The target was bacterial phosphoheptose isomerase.

Target sequence: MKDVVQGYLRAHLDLIEQLHRHPGPMLDLAARLTRTLSSGGRVFAFGNGGSAADAQHFCAELVGGFRLKNAHRAAVSLVADAAVLTALGNDYGYDEIFAVQLRALAAPGDLALGLTTSGRSPNVLRGLETARELGAQTVCLCGNHTELVGPLADLVLSIPADETSLIQEAHGIVLHLCALLVERAEQERCR

Starting nanobody, numbered sequentially along the chain rather than by an antibody scheme: QVQLQESGGGLVQAGGSLRLSCAASGGTSSLLYMGWFRQAPGKEREFVAASLWIGSSTYYADSVRGRFTISRDNAKNTVYLEMNSLKPEDTAVYYCAARRPSRGKYSEPEAYQFWGQGTQVTVSS

Predicted structure:
């Protein structure tokens, strides 16, 4: 039991060290988010399971604010409306639940943020493909496998791990940092 | 390096049925779609059906919806096109096609990197 706890926590120390050494992708994502939101665009976030939770969480940080509570940013979680999800899953199939929403909502100037720890989630791939077709920016947060998401995204932020839990927890760190960086960039604009 | 081999074409009476098969080999883990296109004499190659290779979604041209069914057997890396209620207008060379993720739509032949040699389907009136 102790060895399991220590091994899991050691894996996180190693991931945090790698993020600390290579901040470029996080800075790039924050810059894309800042430009999108300041130009009147919307951010659409989506994923499955724990990545759906991450998408909802991130949108809450953007809409309601992270450390500064006077934020009114246009962010939409595509996992929030159960009626939409069940209707689209029933009528179009589960692979299409994000793509159909993006076709209805996304436009040039918007940003689609797909979260997939495996890099192989069909509904995330379809969402990214559809957003790209519509002229929106595409960003993917994933794990160690980028072969399918790479051609579909303007930016891939890859976590160098294989285990879903470690990848999702690292995505959480990245998303909170992005919320902070967006706030900092907005403060700089007001000065 | 992905290679596609079609089979199952032939002559059939109007109202009849036919099943096409396409076996894929070589590097299929990078594919996003596999599907079928057709080309009648004097016409451009047109979309028939596609399957999302990594998922379960299927897509059809309006002219075949409800009559044709695309399916697959992942263990054999094979897609099938079951063609029912065939019409003389369905007469064409049918091509299996496969594509990696790219900017084009699943219905555009230009978005597909790998093609079979084609199999003739002839529907007599």
């Amino acid at each position: 039991m102790k060895d399991v706890v220590q091994g899991y926590l050691r894996a996180h120390l190693d991931l945090i060290e790698q993020l600390h050494r290579h901040p470029g992708p996080m800075l790039d994502l924050a810059a894309r988010l800042t430009r999108t939101l300041s130009s009147g665009g919307r951010v659409f976030a989506f994923g499955n399971g724990g990545s759906a939770a991450d998408a909802q969480h991130f949108c809450a940080e953007l809409v309601g604010g992270f450390r500064l509570k006077n934020a009114h940013r246009a962010a939409v979680s595509l996992v929030a409306d159960a009626a939409v999800l069940t209707a689209l899953g029933n009528d179009y199939g589960y692979d299409e639940i994000f793509a159909v929403q993006l076709r209805a909502l996304a436009a040039p100037g918007d940003l689609a943020l797909g979260l997939t720890t495996s890099g192989r989630s069909p509904n995330v791939l379809r969402g990214l493909e559809t957003a790209r077709e519509l002229g929106a920016q595409t960003v993917c947060l994933c794990g160690n496998h980028t072969e399918l998401v790479g051609p579909l995204a303007d930016l891939v932020l890859s976590i160098p791990a294989d285990e879903t839990s470690l990848i999702q927890e690292a995505h959480g760190i990245v998303l909170h940092l992005c919320a902070l960086l967006v706030e900092r960039a907005e403060q700089e604009r007001c000065r | 390096q992905v290679q596609l081999q079609e089979s199952g074409g032939g002559l059939v009476q109007a109202g009849g049925s036919l099943r096409l098969s396409c076996a894929a080999s070589g590097g299929t883990s990078s594919l996003l779609y596999m599907g079928w296109f057709r080309q009648a004499p004097g016409k451009e190659r047109e979309f028939v059906a596609a399957s999302l290779w990594i998922g379960s979604s299927t897509y059809y041209a309006d002219s075949v919806r409800g009559r044709f069914t695309i399916s697959r057997d992942n263990a054999k890396n094979t897609v099938y096109l079951e063609m029912n209620s065939l019409k003389p207008e369905d007469t064409a060379v049918y091509y299996c096609a496969a594509r990696r993720p790219s900017r084009g739509k699943y219905s555009e032949p230009e978005a597909y990197q790998f093609w079979g040699q084609g199999t003739q389907v002839t529907v007599s009136s």

Every structure and binding effect described here was computed, not measured.

The G55H/Y59H/R103L mutant, modelled with the target, appeared a far weaker binder than the starting design, which remained the template. No reliable pose emerged. In the template, Y59 of CDR2 hydrogen-bonded to target E96 and R126, a bridge the shorter histidine might not span, while G55 only grazed the target. Replacing R103 removed a positive charge near target R132, but any benefit was hidden in this combination.

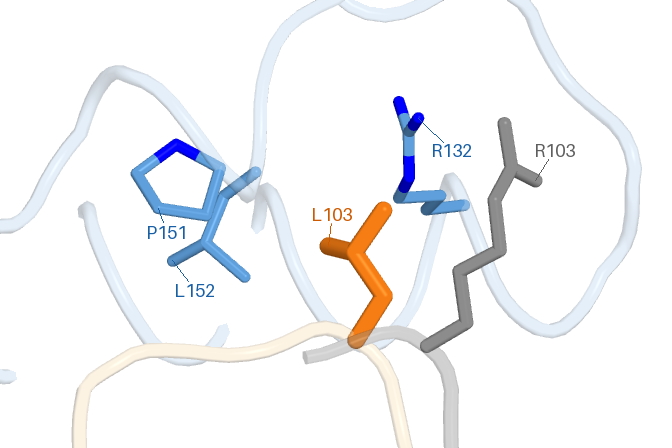
R103L overlaid on the template's pose near target R132, P151 and L152, with the old side chain gray, the new one orange and target residues blue. Dashes in these pictures mark polar contacts in a single prediction; only those that persist from model to model count as bonds in the text.

With Y33F and S57R, predicted binding deteriorated sharply, and the mutant could not be placed with confidence. Phenylalanine lacked the hydroxyl with which Y33 could hydrogen-bond to target E129. Arginine offered a charge complementary to target D95 and E96, but may have been too bulky where the small S57 had bonded to both.

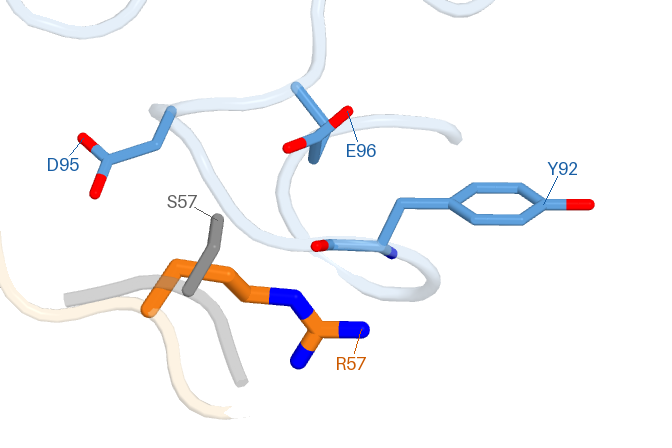
S57R beside target Y92, D95 and E96.

According to the prediction, S29N and I54V made the binder better at holding the target, and this mutant became the template. In CDR1, S29 had only brushed target R120 and L148, whereas N29 made a backbone hydrogen bond to R120. The smaller V54 kept its packing against target P122 but lost L125, and binder S57 stopped packing against target E96. The new bond may have outweighed these losses, though neither substitution was tested alone.

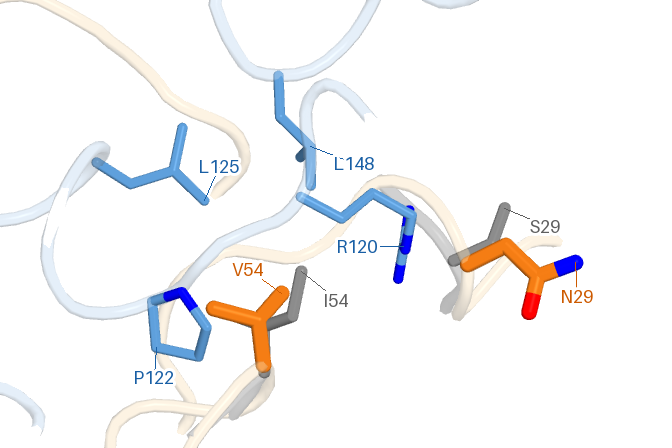
I54V and S29N with target R120, P122, L125 and L148.

Combining L32V, S56P and P101I brought a large loss in predicted affinity and no dependable pose. Binder L32 had rested against target L125, and P101 of CDR3 against the nonpolar patch of target L148, P151 and L152. S56 had made a backbone hydrogen bond to target D95, which proline, lacking an amide hydrogen, might have disrupted.

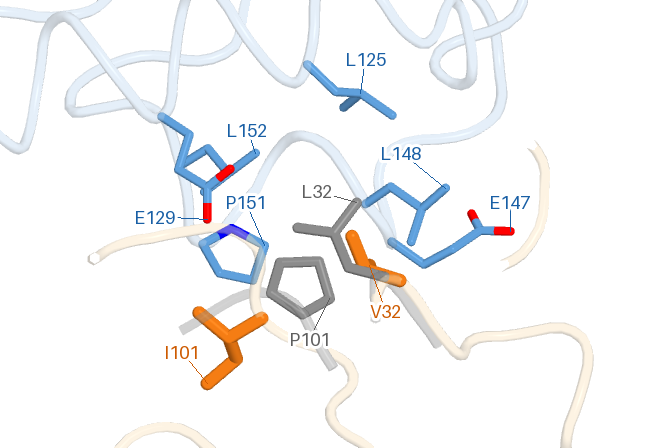
P101I and L32V superimposed on the template's pose, with target L125, E129, L148, P151 and L152.

Assessed against the target, L32R/P101W showed a steep drop in computed affinity, and its placement was uncertain. Arginine put a charge where leucine had met target L125, and tryptophan replaced a compact ring with a much larger one. Either could have spoiled the nonpolar fit.

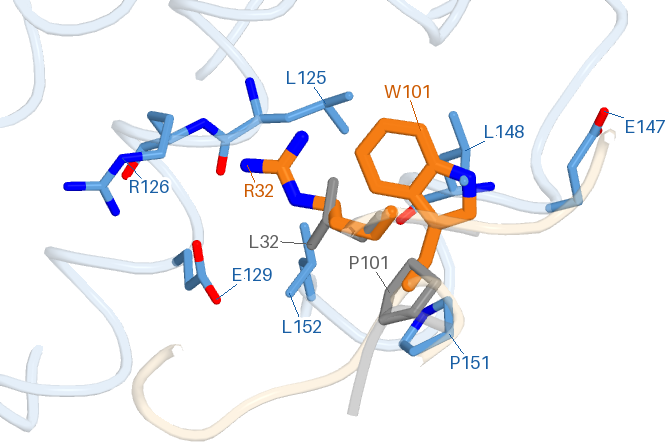
P101W and L32R laid onto the template's pose, near target L125, R126, E129, L148, P151 and L152.

The modelled L31V/S57N/Y59F mutant seemed a weaker binder than the template. V31, like the leucine before it, scarcely reached target L148, and N57 retained hydrogen bonds to target D95, through the backbone, and to E96. F59, however, lost the tyrosine's bonds to target E96 and R126 and most of its packing. The missing hydroxyl was the likeliest cause, although N57 also gave up one bond to D95.

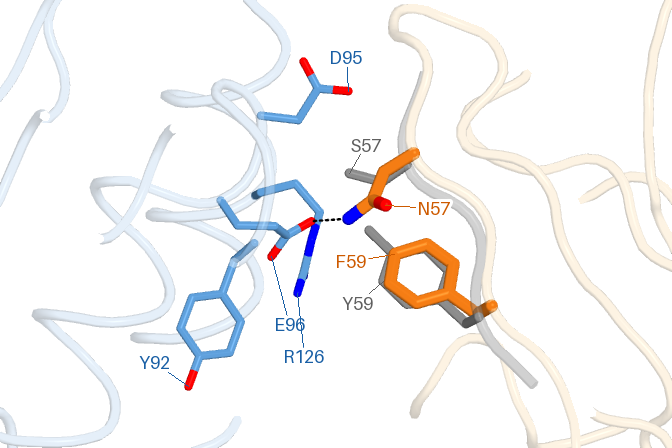
S57N and Y59F with target Y92, D95, E96 and R126.

Relative to the template, predicted binding declined with N29D, V54R and Q113N. D29 lost the backbone bond to target R120, despite carrying the opposite charge. R54 exchanged packing on target P122 for L148 and brought its positive charge close to R120, probably an unfavorable pairing. Binder position 113 made no lasting contact in either form.

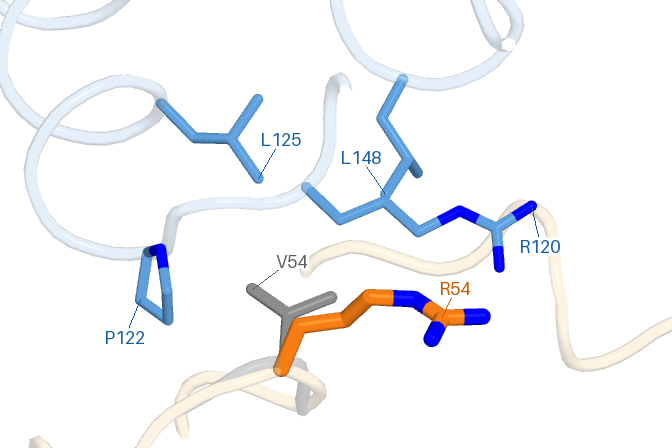
V54R among target R120, P122, L125 and L148.

L52G with V54R was predicted to make the binder much worse at holding the target, and yielded no trustworthy pose. Glycine removed the side chain that had packed against target D95 and R126, and probably loosened CDR2. Arginine at 54 may again have been repelled by target R120.

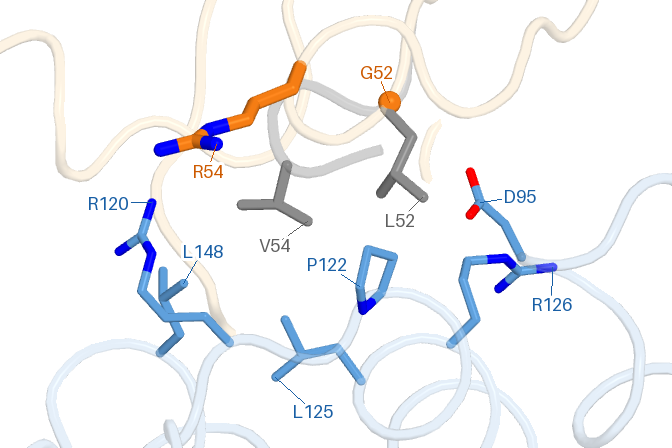
V54R and L52G overlaid on the template's pose, with target D95, R120, P122, L125, R126 and L148.

The L32V/P101L/R103L mutant suffered a large predicted loss of affinity, with no well-defined pose. Leucine at 101 was chemically suited to target L148, P151 and L152, but lacked the ring with which proline restrains a loop. The shorter V32 might also have fallen short of target L125. Removing the charge at binder position 103 did not rescue the combination.

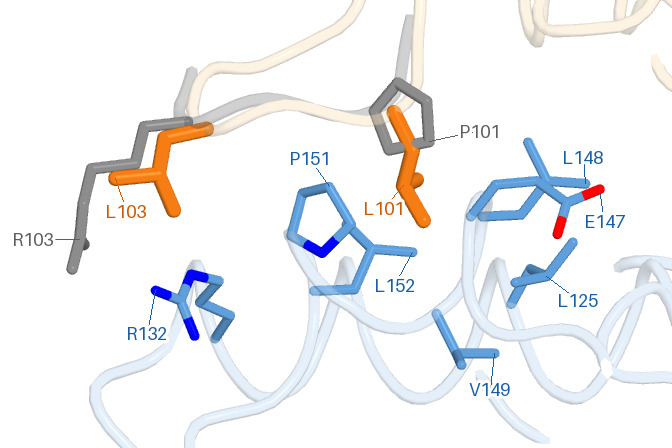
P101L and R103L superimposed on the template's pose, near target R132, L148, P151 and L152.

For G55N/P101I, the calculation gave a marked fall in affinity and no credible binding geometry. G55 had made only glancing contact with target D95 and P122, so any importance probably lay in the tight turns glycine permits. Isoleucine also displaced the proline from its nonpolar patch, and the two effects could not be separated.

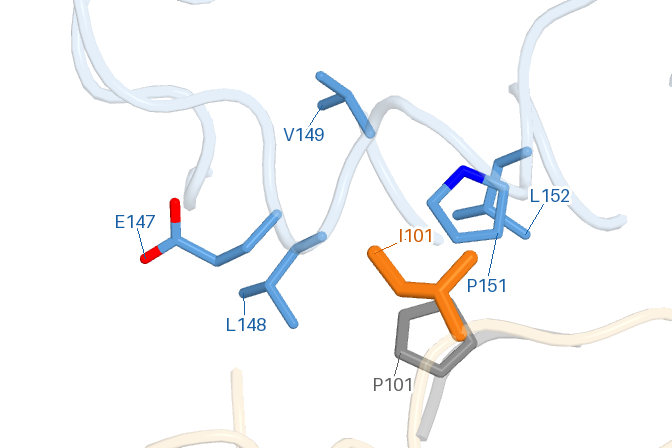
P101I laid onto the template's pose, beside target E147, L148, V149, P151 and L152.

In the model, L52D/P101S looked a much weaker binder and did not settle convincingly on the target. Aspartate placed a negative charge where leucine had packed against target D95, a possible repulsion even with R126 nearby. Serine offered little nonpolar surface to the target residues that P101 had covered.

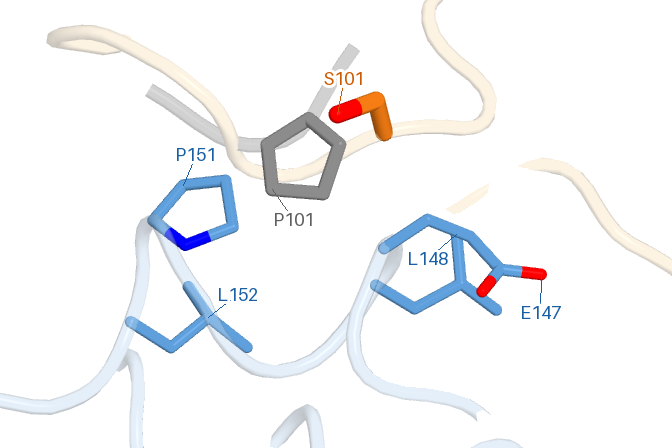
P101S next to target E147, L148, P151 and L152.

Binding was predicted to worsen greatly with S56F, S102D and K105Q. F56 kept the backbone bond to target D95, and Q105 added a hydrogen bond to its packing on target E133. D102, like the serine it replaced, hardly touched the target. These contacts did not explain the loss. Charge may have contributed, since the mutant shed a lysine near E133 and gained an aspartate near target E129.

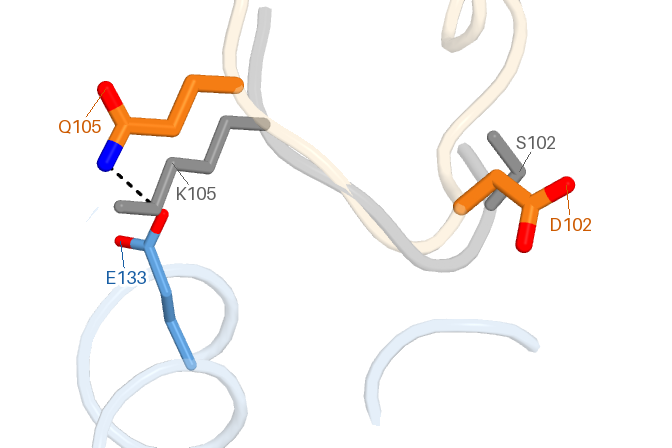
K105Q and S102D with target E133.

By the prediction, L31F, P101L and S102G left the binder far less able to hold the target, and no pose could be assigned with confidence. Binder L31 and S102 had been marginal contacts, whereas P101 had packed closely. Losing proline and gaining an adjacent glycine may have made CDR3 too flexible.

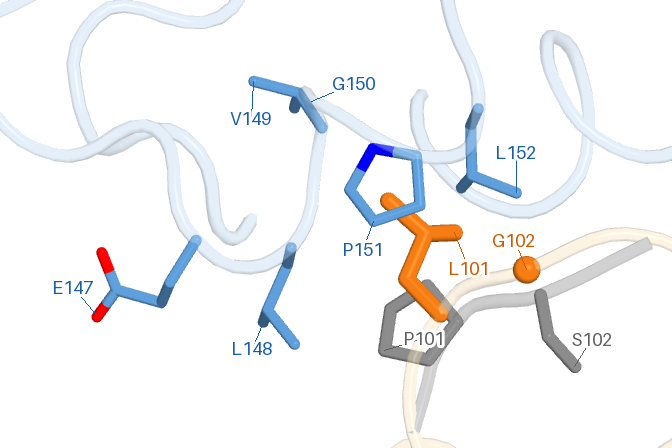
P101L and S102G overlaid on the template's pose, along target E147 to L152.

The G55L/P101A/K105V substitutions led to a large decrease in predicted affinity and an unresolved pose. Leucine added bulk at the CDR2 glycine, alanine reduced the surface offered to target L148, P151 and L152, and valine replaced the lysine lying against target E133. Small and large replacements for P101 had now fared alike, though always alongside other substitutions.

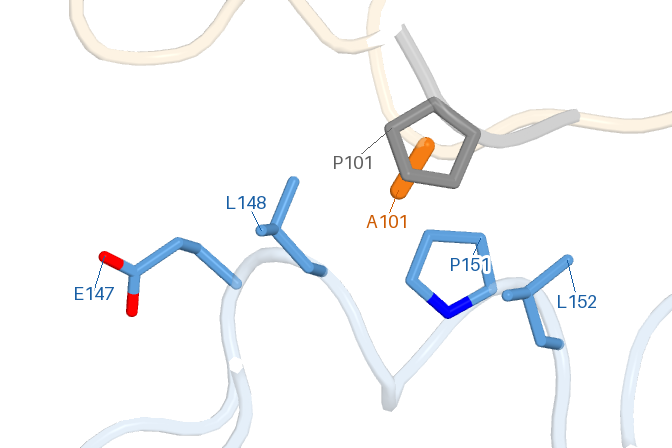
P101A facing target E147, L148, P151 and L152.

Evaluated against the target, S30T/L32M/R99K gained predicted affinity and became the template. Where L32 had packed only against target L125, the longer, flexible methionine also reached R126, E129 and L152. K99 preserved the salt bridge to target E129, T30 remained peripheral, and binder V54 gained packing against L125. The broader nonpolar contact was a plausible source of the gain, but M32 was not tested alone.

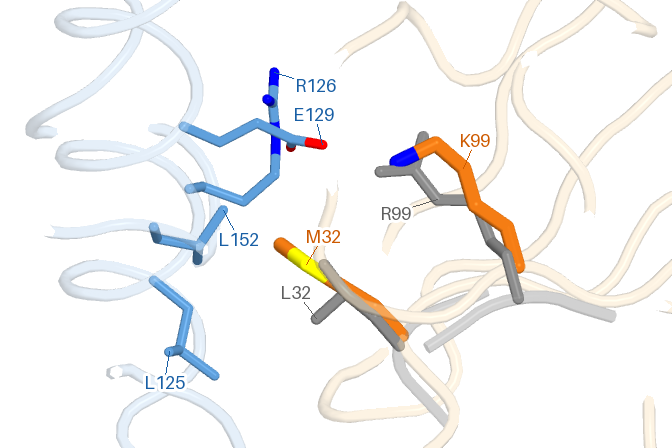
L32M and R99K with target L125, R126, E129 and L152.

Modelled on that template, L52I/S57M appeared a far weaker binder and lacked a reliable pose. Isoleucine branches closer to the backbone than leucine and may have fitted poorly against target D95 and R126. Methionine could not reproduce the serine hydroxyl's hydrogen bonding at the acidic pair, target D95 and E96.

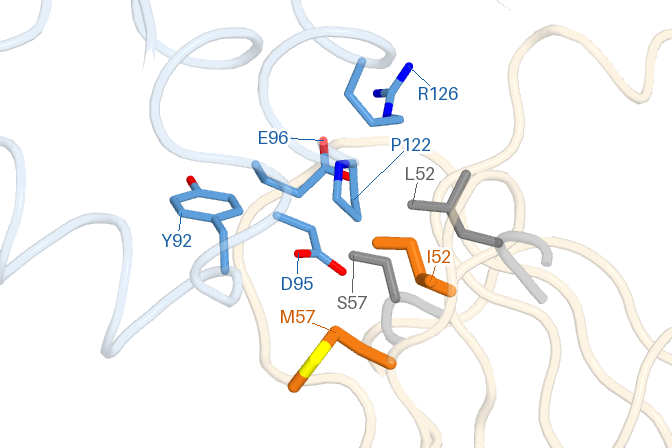
L52I and S57M near target Y92, D95, E96, P122 and R126.

The best design overall carried S29N, S30T, L32M, I54V and R99K. It was predicted to bind better than the starting nanobody, with moderate confidence in the modelled interface.

Final sequence: QVQLQESGGGLVQAGGSLRLSCAASGGTNTLMYMGWFRQAPGKEREFVAASLWVGSSTYYADSVRGRFTISRDNAKNTVYLEMNSLKPEDTAVYYCAAKRPSRGKYSEPEAYQFWGQGTQVTVSS

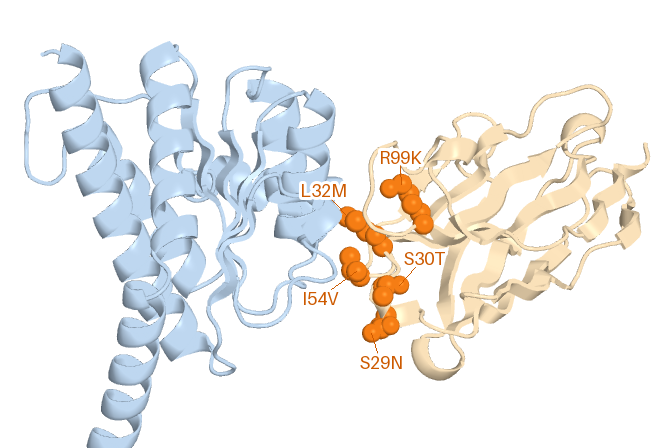
The whole final complex, with the target pale blue, the binder pale orange and the side chains that differ from the start as orange spheres.

Against this target, the predictions favored hydrogen-bonding side chains at the charged residues: small serines at binder positions 56 and 57 for target D95 and E96, tyrosine at 59 for E96 and R126, and tyrosine at 33 with a positive charge at 99 for E129. They favored nonpolar packing from methionine at 32, leucine at 52, valine at 54 and proline at 101, which together covered target P122, L125, L148, P151 and L152 and lay against D95 and R126. Binder N29, G55 and K105 were also retained, although the bond from N29 to target R120 was not evident in the final model.

The predictions disfavored arginine at binder position 54 near target R120, loss of either tyrosine hydroxyl, bulky residues at 57, and replacement of L52, G55 or P101. Because every mutant combined substitutions, these preferences remained inferences about individual positions.